# Binding the regulatory chain of an archaeal aspartate carbamoyltransferase

How does a small protein grip a strand and a neighboring helix at once? Strand backbone calls for aligned hydrogen bonds, while nonpolar side chains bordered by charges call for close packing that leaves those charges solvated or paired. This site on the regulatory chain of an archaeal aspartate carbamoyltransferase poses both problems.

Target sequence: MPLVVEKIENGTVIDHIPAGLGLKVLEILKIDRTYGARVALMMNVPSKKIGKKDIVKVEGKQLDEKAVNRIALVAPNATLNIIRKANVVEKKVVQLPKELLGVSKCPNPQCITNLEPIETIFRMENSKSSKYRCGFCEMAFEANELLL

The starting minibinder, 70 residues long: EEYEYDYEYVLVLIGVDDGGNVVVDVGVVVRDDDGEPDFKLVARFSNLSLLLKYADVIEKQFGVKLEIKQ

Folding the sequences together gives this model.
């Protein structure tokens, strides 16, 4: 399937992913488990904004809020582009939210949310930190620990 | 002997084959004589987890730089 994915007709483009993290973004989105749509990952592309970047293009699908929040844990400040008829119709910068509801499991194996079917919540400790505190066990974790 | 590709960027394509099976193609994009992009397949996997598992092998065997971060 010789597909050159420089331009898609409809879908989502996640731009400005730091180089090397694009595969992690695909993994978080669970692309290879649920998709009948085509996905392209461009790796180590030159970028005026961040030096080198990865780009993920998802054909035909709009990402929901939980997916966007998971991307933010990996690639804060990435740019989300919504494409319709080969045009960008919406563009927004992905930012770490102050609260993460149902985005990931708690890394503490003793947390009640890992023992019962309870939805997790994590709260950012301060506005300049990538550190989150679990709403149930009260332990704090770095953002990259929440992607286990 | 290992041969490094002269390429613009690495491209990973995920889709389904005629039988509904997931296909993960890893390759490189080069420019042909007319300046049009052309995809050169390096490796094919049945899922993304296998790509991640064998990424170092692909880099060494085919001279492509994935530069994956954990």
């Amino acid at each position: 399937m010789p597909l050159v994915v420089e331009k898609i007709e409809n879908g989502t483009v996640i731009d400005h992913i730091p180089a090397g993290l694009g595969l992690k973004v695909l993994e978080i989105l669970k692309i290879d488990r649920t998709y009948g749509a085509r996905v392209a990952l461009m790796m180590n592309v030159p970028s005026k904004k961040i030096g080198k970047k990865d780009i993920v293009k998802v054909e035909g699908k709009q990402l929901d809020e939980k997916a966007v929040n998971r991307i933010a844990l990996v690639a804060p400040n990435a740019t989300l582009n919504i494409i319709r008829k080969a045009n960008v119709v919406e563009k927004k910068v992905v930012q770490l939210p102050k609260e993460l509801l149902g985005v990931s499991k708690c890394p503490n194996p003793q947390c009640i949310t890992n023992l019962e079917p309870i939805e997790t919540i994590f709260r950012m400790e301060n506005s300049k930190s990538s550190k989150y505190r679990c709403g149930f066990c009260e332990m704090a974790f770095e953002a990259n620990e929440l992607l286990l | 002997e290992e041969y490094e590709y002269d390429y613009e960027y690495v491209l990973v394509l995920i889709g389904v084959d005629d039988g509904g099976n997931v296909v993960v193609d890893v390759g490189v994009v080069v420019r042909d004589d007319d300046g049009e992009p052309d995809f050169k397949l390096v490796a094919r996997f049945s899922n993304l987890s296998l790509l991640l598992k064998y990424a170092d092998v692909i880099e060494k065997q085919f001279g492509v730089k994935l530069e994956i971060k954990q």

All structures and outcomes here come from computation, not measurement, and real binding may differ.

Initially, the binder's first strand pairs with target V39, L41 and M43, its helix meets target L23 and L26, and its tail reaches target A19, G20 and L21. Below, target residues are labeled as such; all others are the binder's.

## 1. P37A + R44Y + L48D

The P37A + R44Y + L48D variant is a drop, predicted to bind far worse than the start. Helix residue L48 normally rests against target L26 and D32, third-strand P37 meets target V4, and R44 has no stable partner. The variant cannot be placed reliably. Aspartate beside a leucine and another acid is a plausible cause, though not an isolated one.

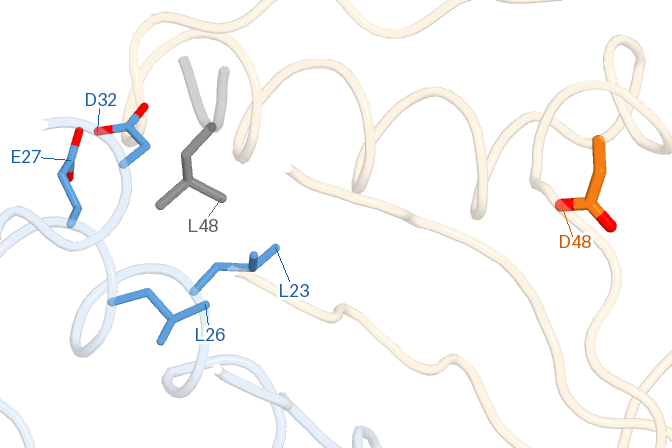
L48D on the earlier pose near target L23, L26, E27 and D32, with the old side chain gray, the new orange and target residues blue. These views use one predicted model apiece and draw its polar contacts as dashes; the text counts only contacts that most of the models share.

## 2. L13F + N47V + E67N

The L13F + N47V + E67N variant should bind much less tightly than the running best, and its pose is uncertain. First-strand L13 had packed against target L3 and A40, where a ring may fit poorly. In the tail, neutral asparagine cannot keep E67's salt bridge to target K52. Loop residue N47 had no lasting contact.

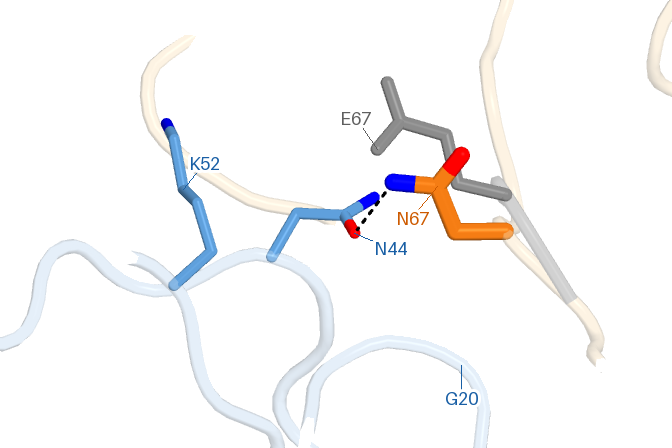
E67N with target G20, N44 and K52.

## 3. F39W + L66A + E67H

Bottom line on F39W + L66A + E67H: poorer predicted binding. Alanine gives up L66's packing on target M43 and only grazes target N44, while histidine loses E67's contacts. Neither third-strand ring at 39 engages the target steadily. The binder shifts, and K69 loses its hydrogen bonds to target A19 and G20. New packing by L11 and I14 apparently cannot offset the loosened tail.

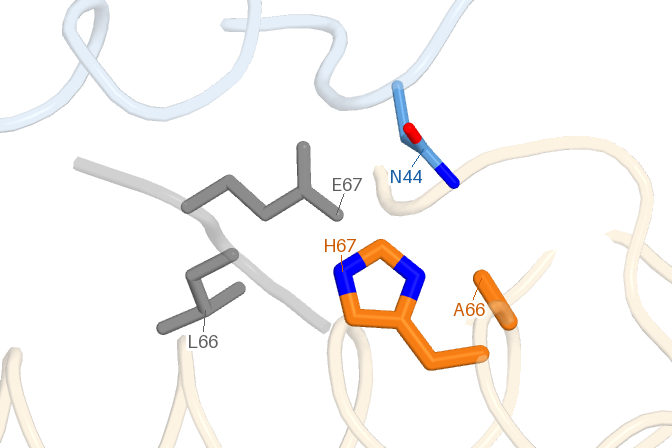
E67H and L66A near target N44, with the old binder laid onto the new pose.

## 4. V10A + V16D + D25Q

Carrying V10A + V16D + D25Q, the binder is expected to interact far more weakly than the running best. No dependable pose emerges. V10 both hydrogen-bonds to and packs against target M43; alanine keeps the backbone groups but has less bulk and less strand preference. V16 only brushed target Y35 and G36, and second-strand D25 had no regular partner.

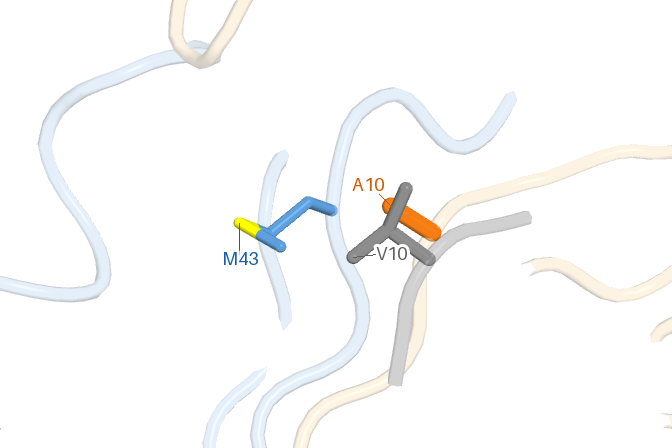
V10A beside target M43.

## 5. L11F + D25E + L52M

The predicted call on L11F + D25E + L52M is strongly unfavorable, with no trustworthy placement. L11 lay lightly against target L3 and A40 through M42, so phenylalanine may crowd the paired strands. Methionine also replaces a helix leucine that packed on target L23, while D25E lengthens an acid without steady contacts.

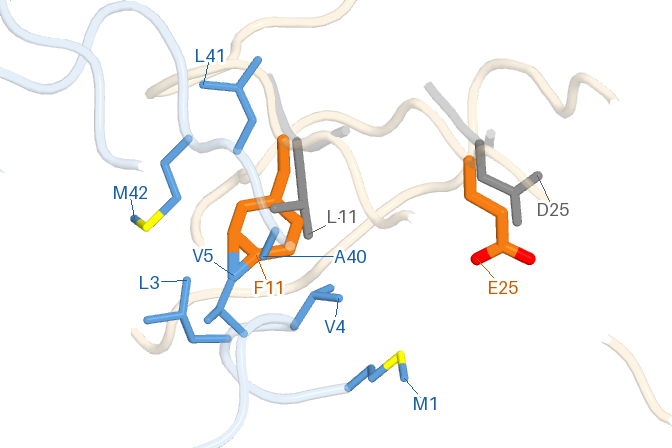
L11F and D25E with target M1, L3, V4, V5, A40, L41 and M42.

## 6. Y9F + K69E

The Y9F + K69E variant is another drop: modelled binding is far worse and the pose unresolved. First-strand Y9 packed on target M42 and V45, and phenylalanine removes only its hydroxyl. K69E reverses a charge where the tail held target A19, G20 and L21. Either could be responsible.

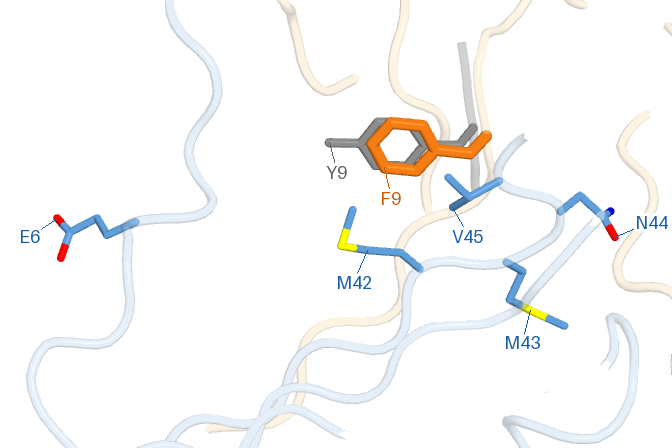
Y9F with target E6 and M42 through V45.

## 7. D25A + P37A + L52A

The D25A + P37A + L52A variant should bind much more loosely than the running best. Trimming P37 and L52 removes carbon that met target V4 and L23, respectively. Lost packing could explain why no convincing complex appears, although D25A might also affect the fold.

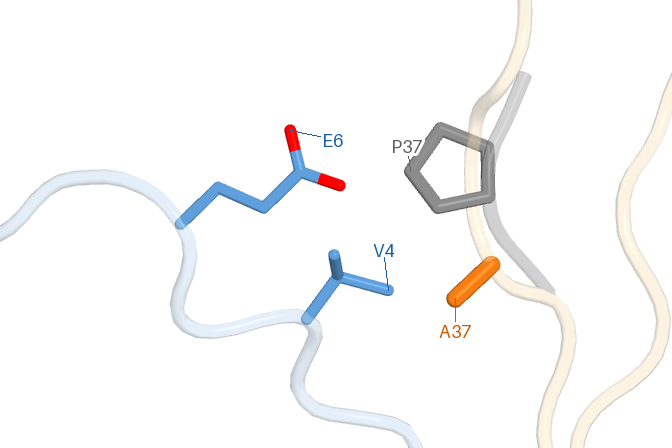
P37A on the earlier pose, near target V4 and E6.

## 8. Y9F + L48M + L52K

Bottom line on Y9F + L48M + L52K: much poorer predicted binding, without a settled pose. Both helix leucines give way to more flexible chains, and lysine brings charge toward nonpolar target L23. Y9F recurs, but its companions again obscure its own effect.

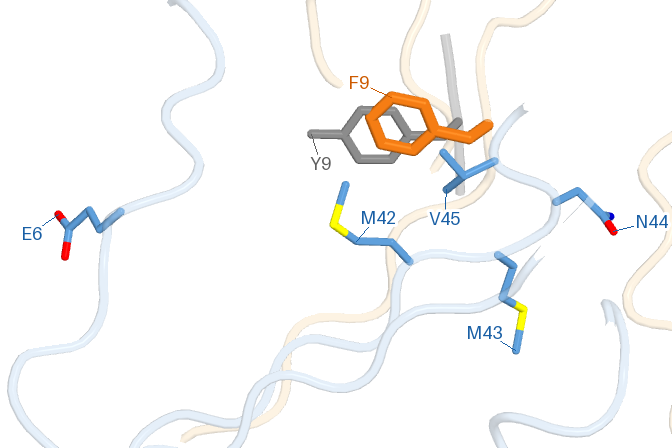
Y9F beside target E6, M42, M43, N44 and V45.

## 9. E2P + N47S + L52I

Carrying E2P + N47S + L52I, the binder forms a stronger predicted interaction than the running best. Position 52 trades packing on target L23 for packing on target E27. Meanwhile, L11 gains target V5 and I14 gains target V39. Loop positions 2 and 47 have no steady contacts before or after, so any contribution from them is probably indirect. All three substitutions carry forward.

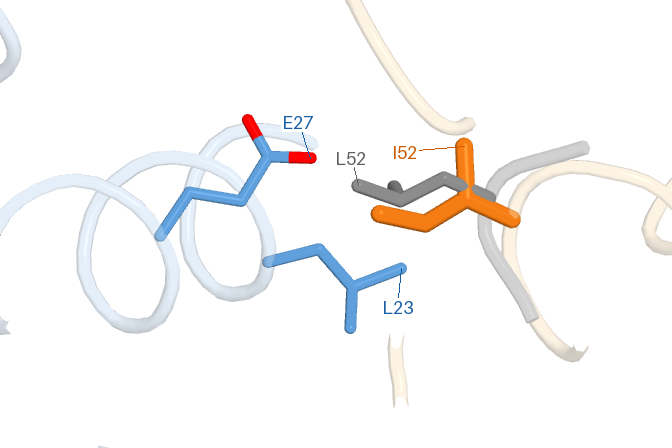
L52I with target L23 and E27.

## 10. V12Y + E36R + K69Y

For V12Y + E36R + K69Y, the computed verdict is strongly unfavorable, and the binder's placement is unclear. V12 paired with and packed on target L41, where bulky tyrosine could force the strands apart. K69Y alters the tail's contact with target G20 and L21, and E36R reverses a third-strand charge with no fixed partner.

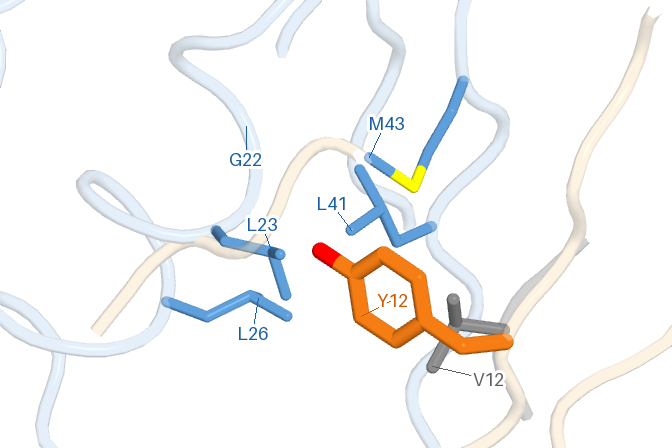
V12Y on the earlier pose among target G22, L23, L26, L41 and M43.

## 11. G27F + L66M

The G27F + L66M variant is a keeper, predicted to bind better, and becomes the running best. Methionine preserves the packing on target M43, while second-strand position 27 still makes no steady target contact. Elsewhere, I14, P37 and I52 lose packing on target I31, V4 and E27, respectively. The contacts do not explain the gain.

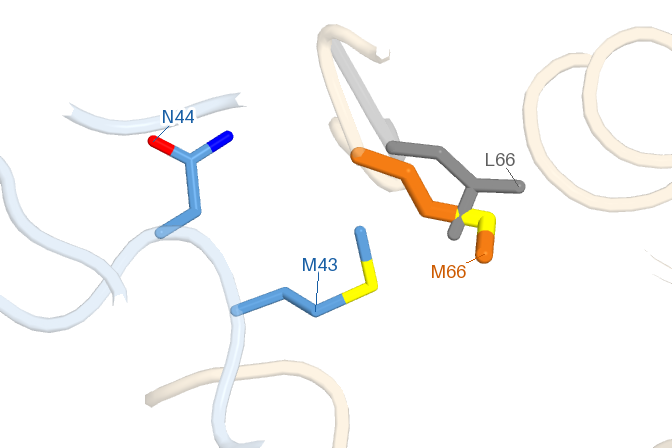
L66M with target M43 and N44.

## 12. V16E + I52L + E67L

The V16E + I52L + E67L variant should bind about as well as the running best, which stays. E67 by now only skims the target, and leucine there packs on target A19 and N44. L52 restores packing on target L23, but E16 gives up valine's contact with target Y35. These changes may cancel, or each may matter little.

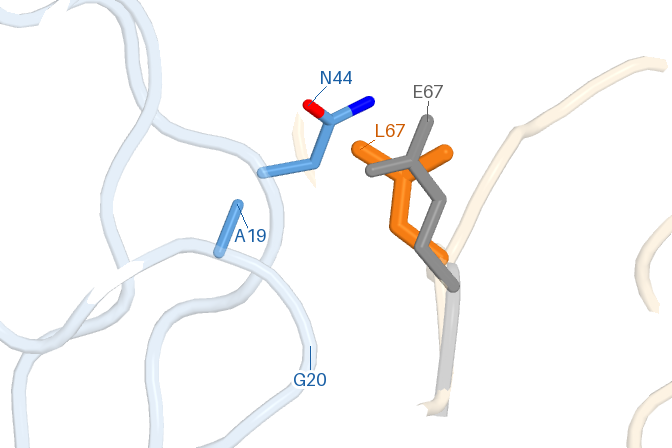
E67L with target A19, G20 and N44.

## 13. I52V + E67M + Q70L

Bottom line on I52V + E67M + Q70L: predicted binding is essentially unaffected, so none is kept. Valine grazes target L23 as isoleucine did. M67 packs on target A19 and N44, and terminal L70 on target L23 and K24. Extra nonpolar contact along the tail does not guarantee a gain.

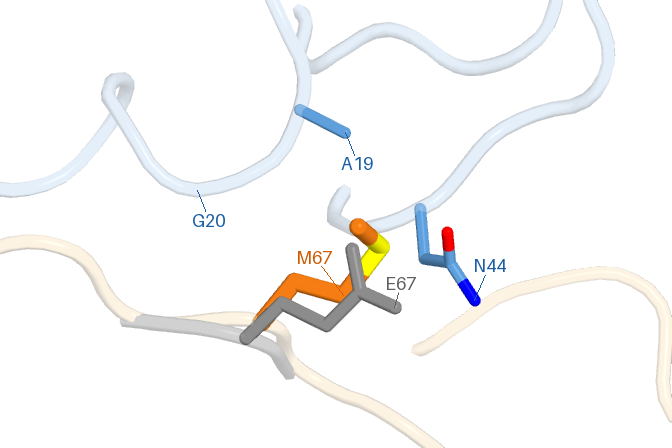
E67M with target A19, G20 and N44.

## 14. E1G + E67L + I68P

Carrying E1G + E67L + I68P, the binder is expected to interact more strongly than the running best, and replaces it. Position 68 moves from target L23 onto target G20 and L21, while L67 makes only light contact and position 1 stays unengaged. K69 loses its hydrogen bonds, but I52 regains target E27 and K65 packs on target N44. Proline may hold the tail in a useful shape, though its share is not isolated.

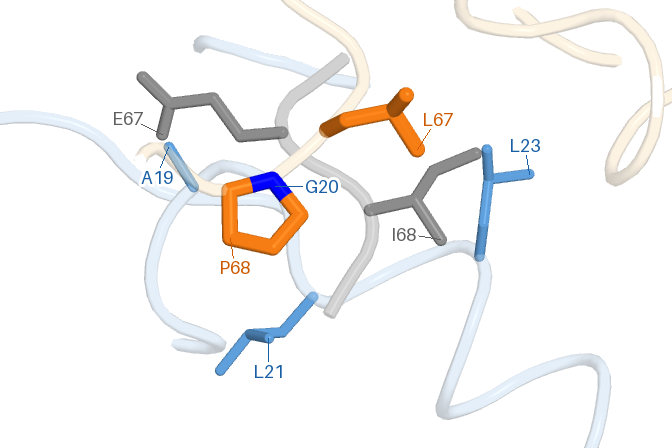
I68P and E67L with target A19, G20, L21 and L23, the old binder laid onto the new pose.

## 15. Y7E + E8T + V22T

The predicted call on Y7E + E8T + V22T is neutral, leaving the running best in place. Loop residue Y7's hydrogen bond to target N44 disappears, and position 8 remains a glancing contact. Second-strand T22 brushes target D32 where valine packed on target R33. These contacts appear dispensable.

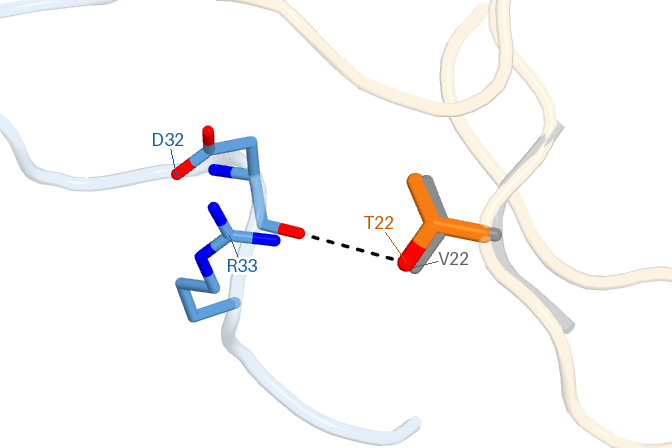
V22T with target D32 and R33.

## 16. L48I + A55W

The L48I + A55W variant is a drop, with worse computed binding. I48 keeps target L26 and adds target I31, while helix residue 55 goes from grazing target L23 to packing on it and target M43. However, Y7 and K65 lose target N44, and F39 loses target P2. Perhaps the added bulk disturbs the fit elsewhere.

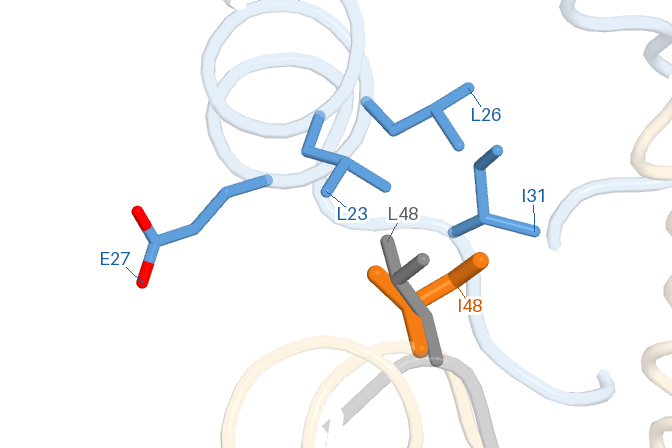
L48I with target L23, L26, E27 and I31.

## 17. L13E + F39K + K65A

The L13E + F39K + K65A variant should roughly match the running best in binding, and is not kept. E13 abandons leucine's packing on target P2 and A40, merely touching target V39. Position 39 moves from target M1 and P2 to target V4, which P37 also regains, possibly compensating. A65 still meets target N44, so lysine seems unnecessary there.

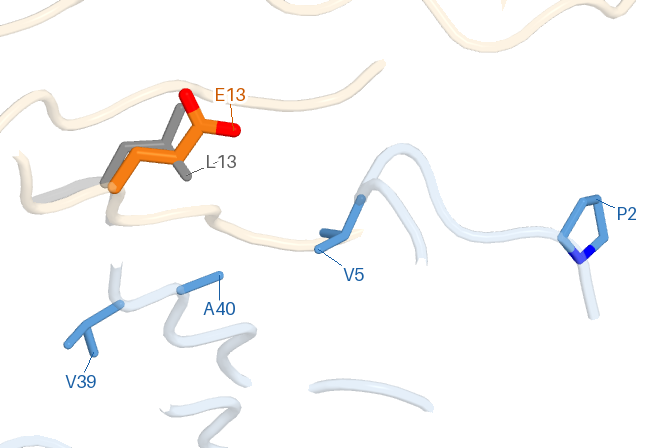
L13E with target P2, V5, V39 and A40.

## What the predictions favor

The overall best is design 14, which has a confidently modelled interface and is predicted to bind far better than the start. It carries E1G + E2P + G27F + N47S + L52I + L66M + E67L + I68P.

Its sequence: GPYEYDYEYVLVLIGVDDGGNVVVDVFVVVRDDDGEPDFKLVARFSSLSLLIKYADVIEKQFGVKMLPKQ

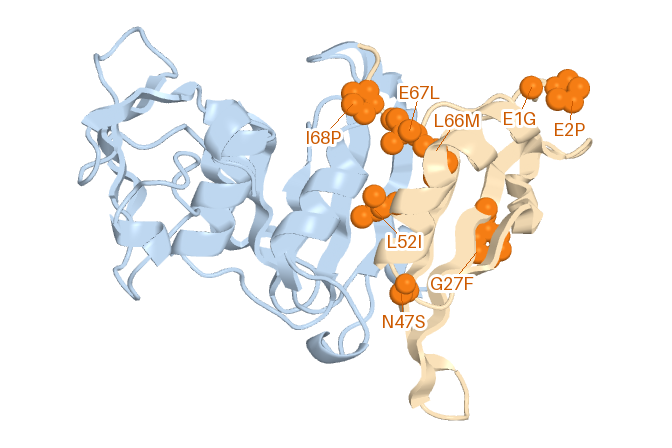
The final complex, with the target pale blue, the binder pale orange and side chains that differ from the start as orange spheres.

The predictions favor an intact strand pairing, with V10, V12 and I14 hydrogen-bonded to target M43, L41 and V39. Keep these side chains branched and nonpolar, with Y9 over target M42 and V45 and L11 against target V5. Position 13 can accept a charge, at least alongside other changes.

On the helix, they favor L48 against target L26, L51 against target L23, and a branched aliphatic residue at 52. In the tail, they favor methionine at 66 on target M43 and proline at 68 against target G20 and L21. The original salt bridge and hydrogen bonds of the tail appear dispensable.

Be wary of new rings at 11 through 13 or 55, alanine at 10, 52 or 66, charge at 48 or 52, and replacing Y9 or K69. Each accompanies poorer predicted binding, although always together with other substitutions.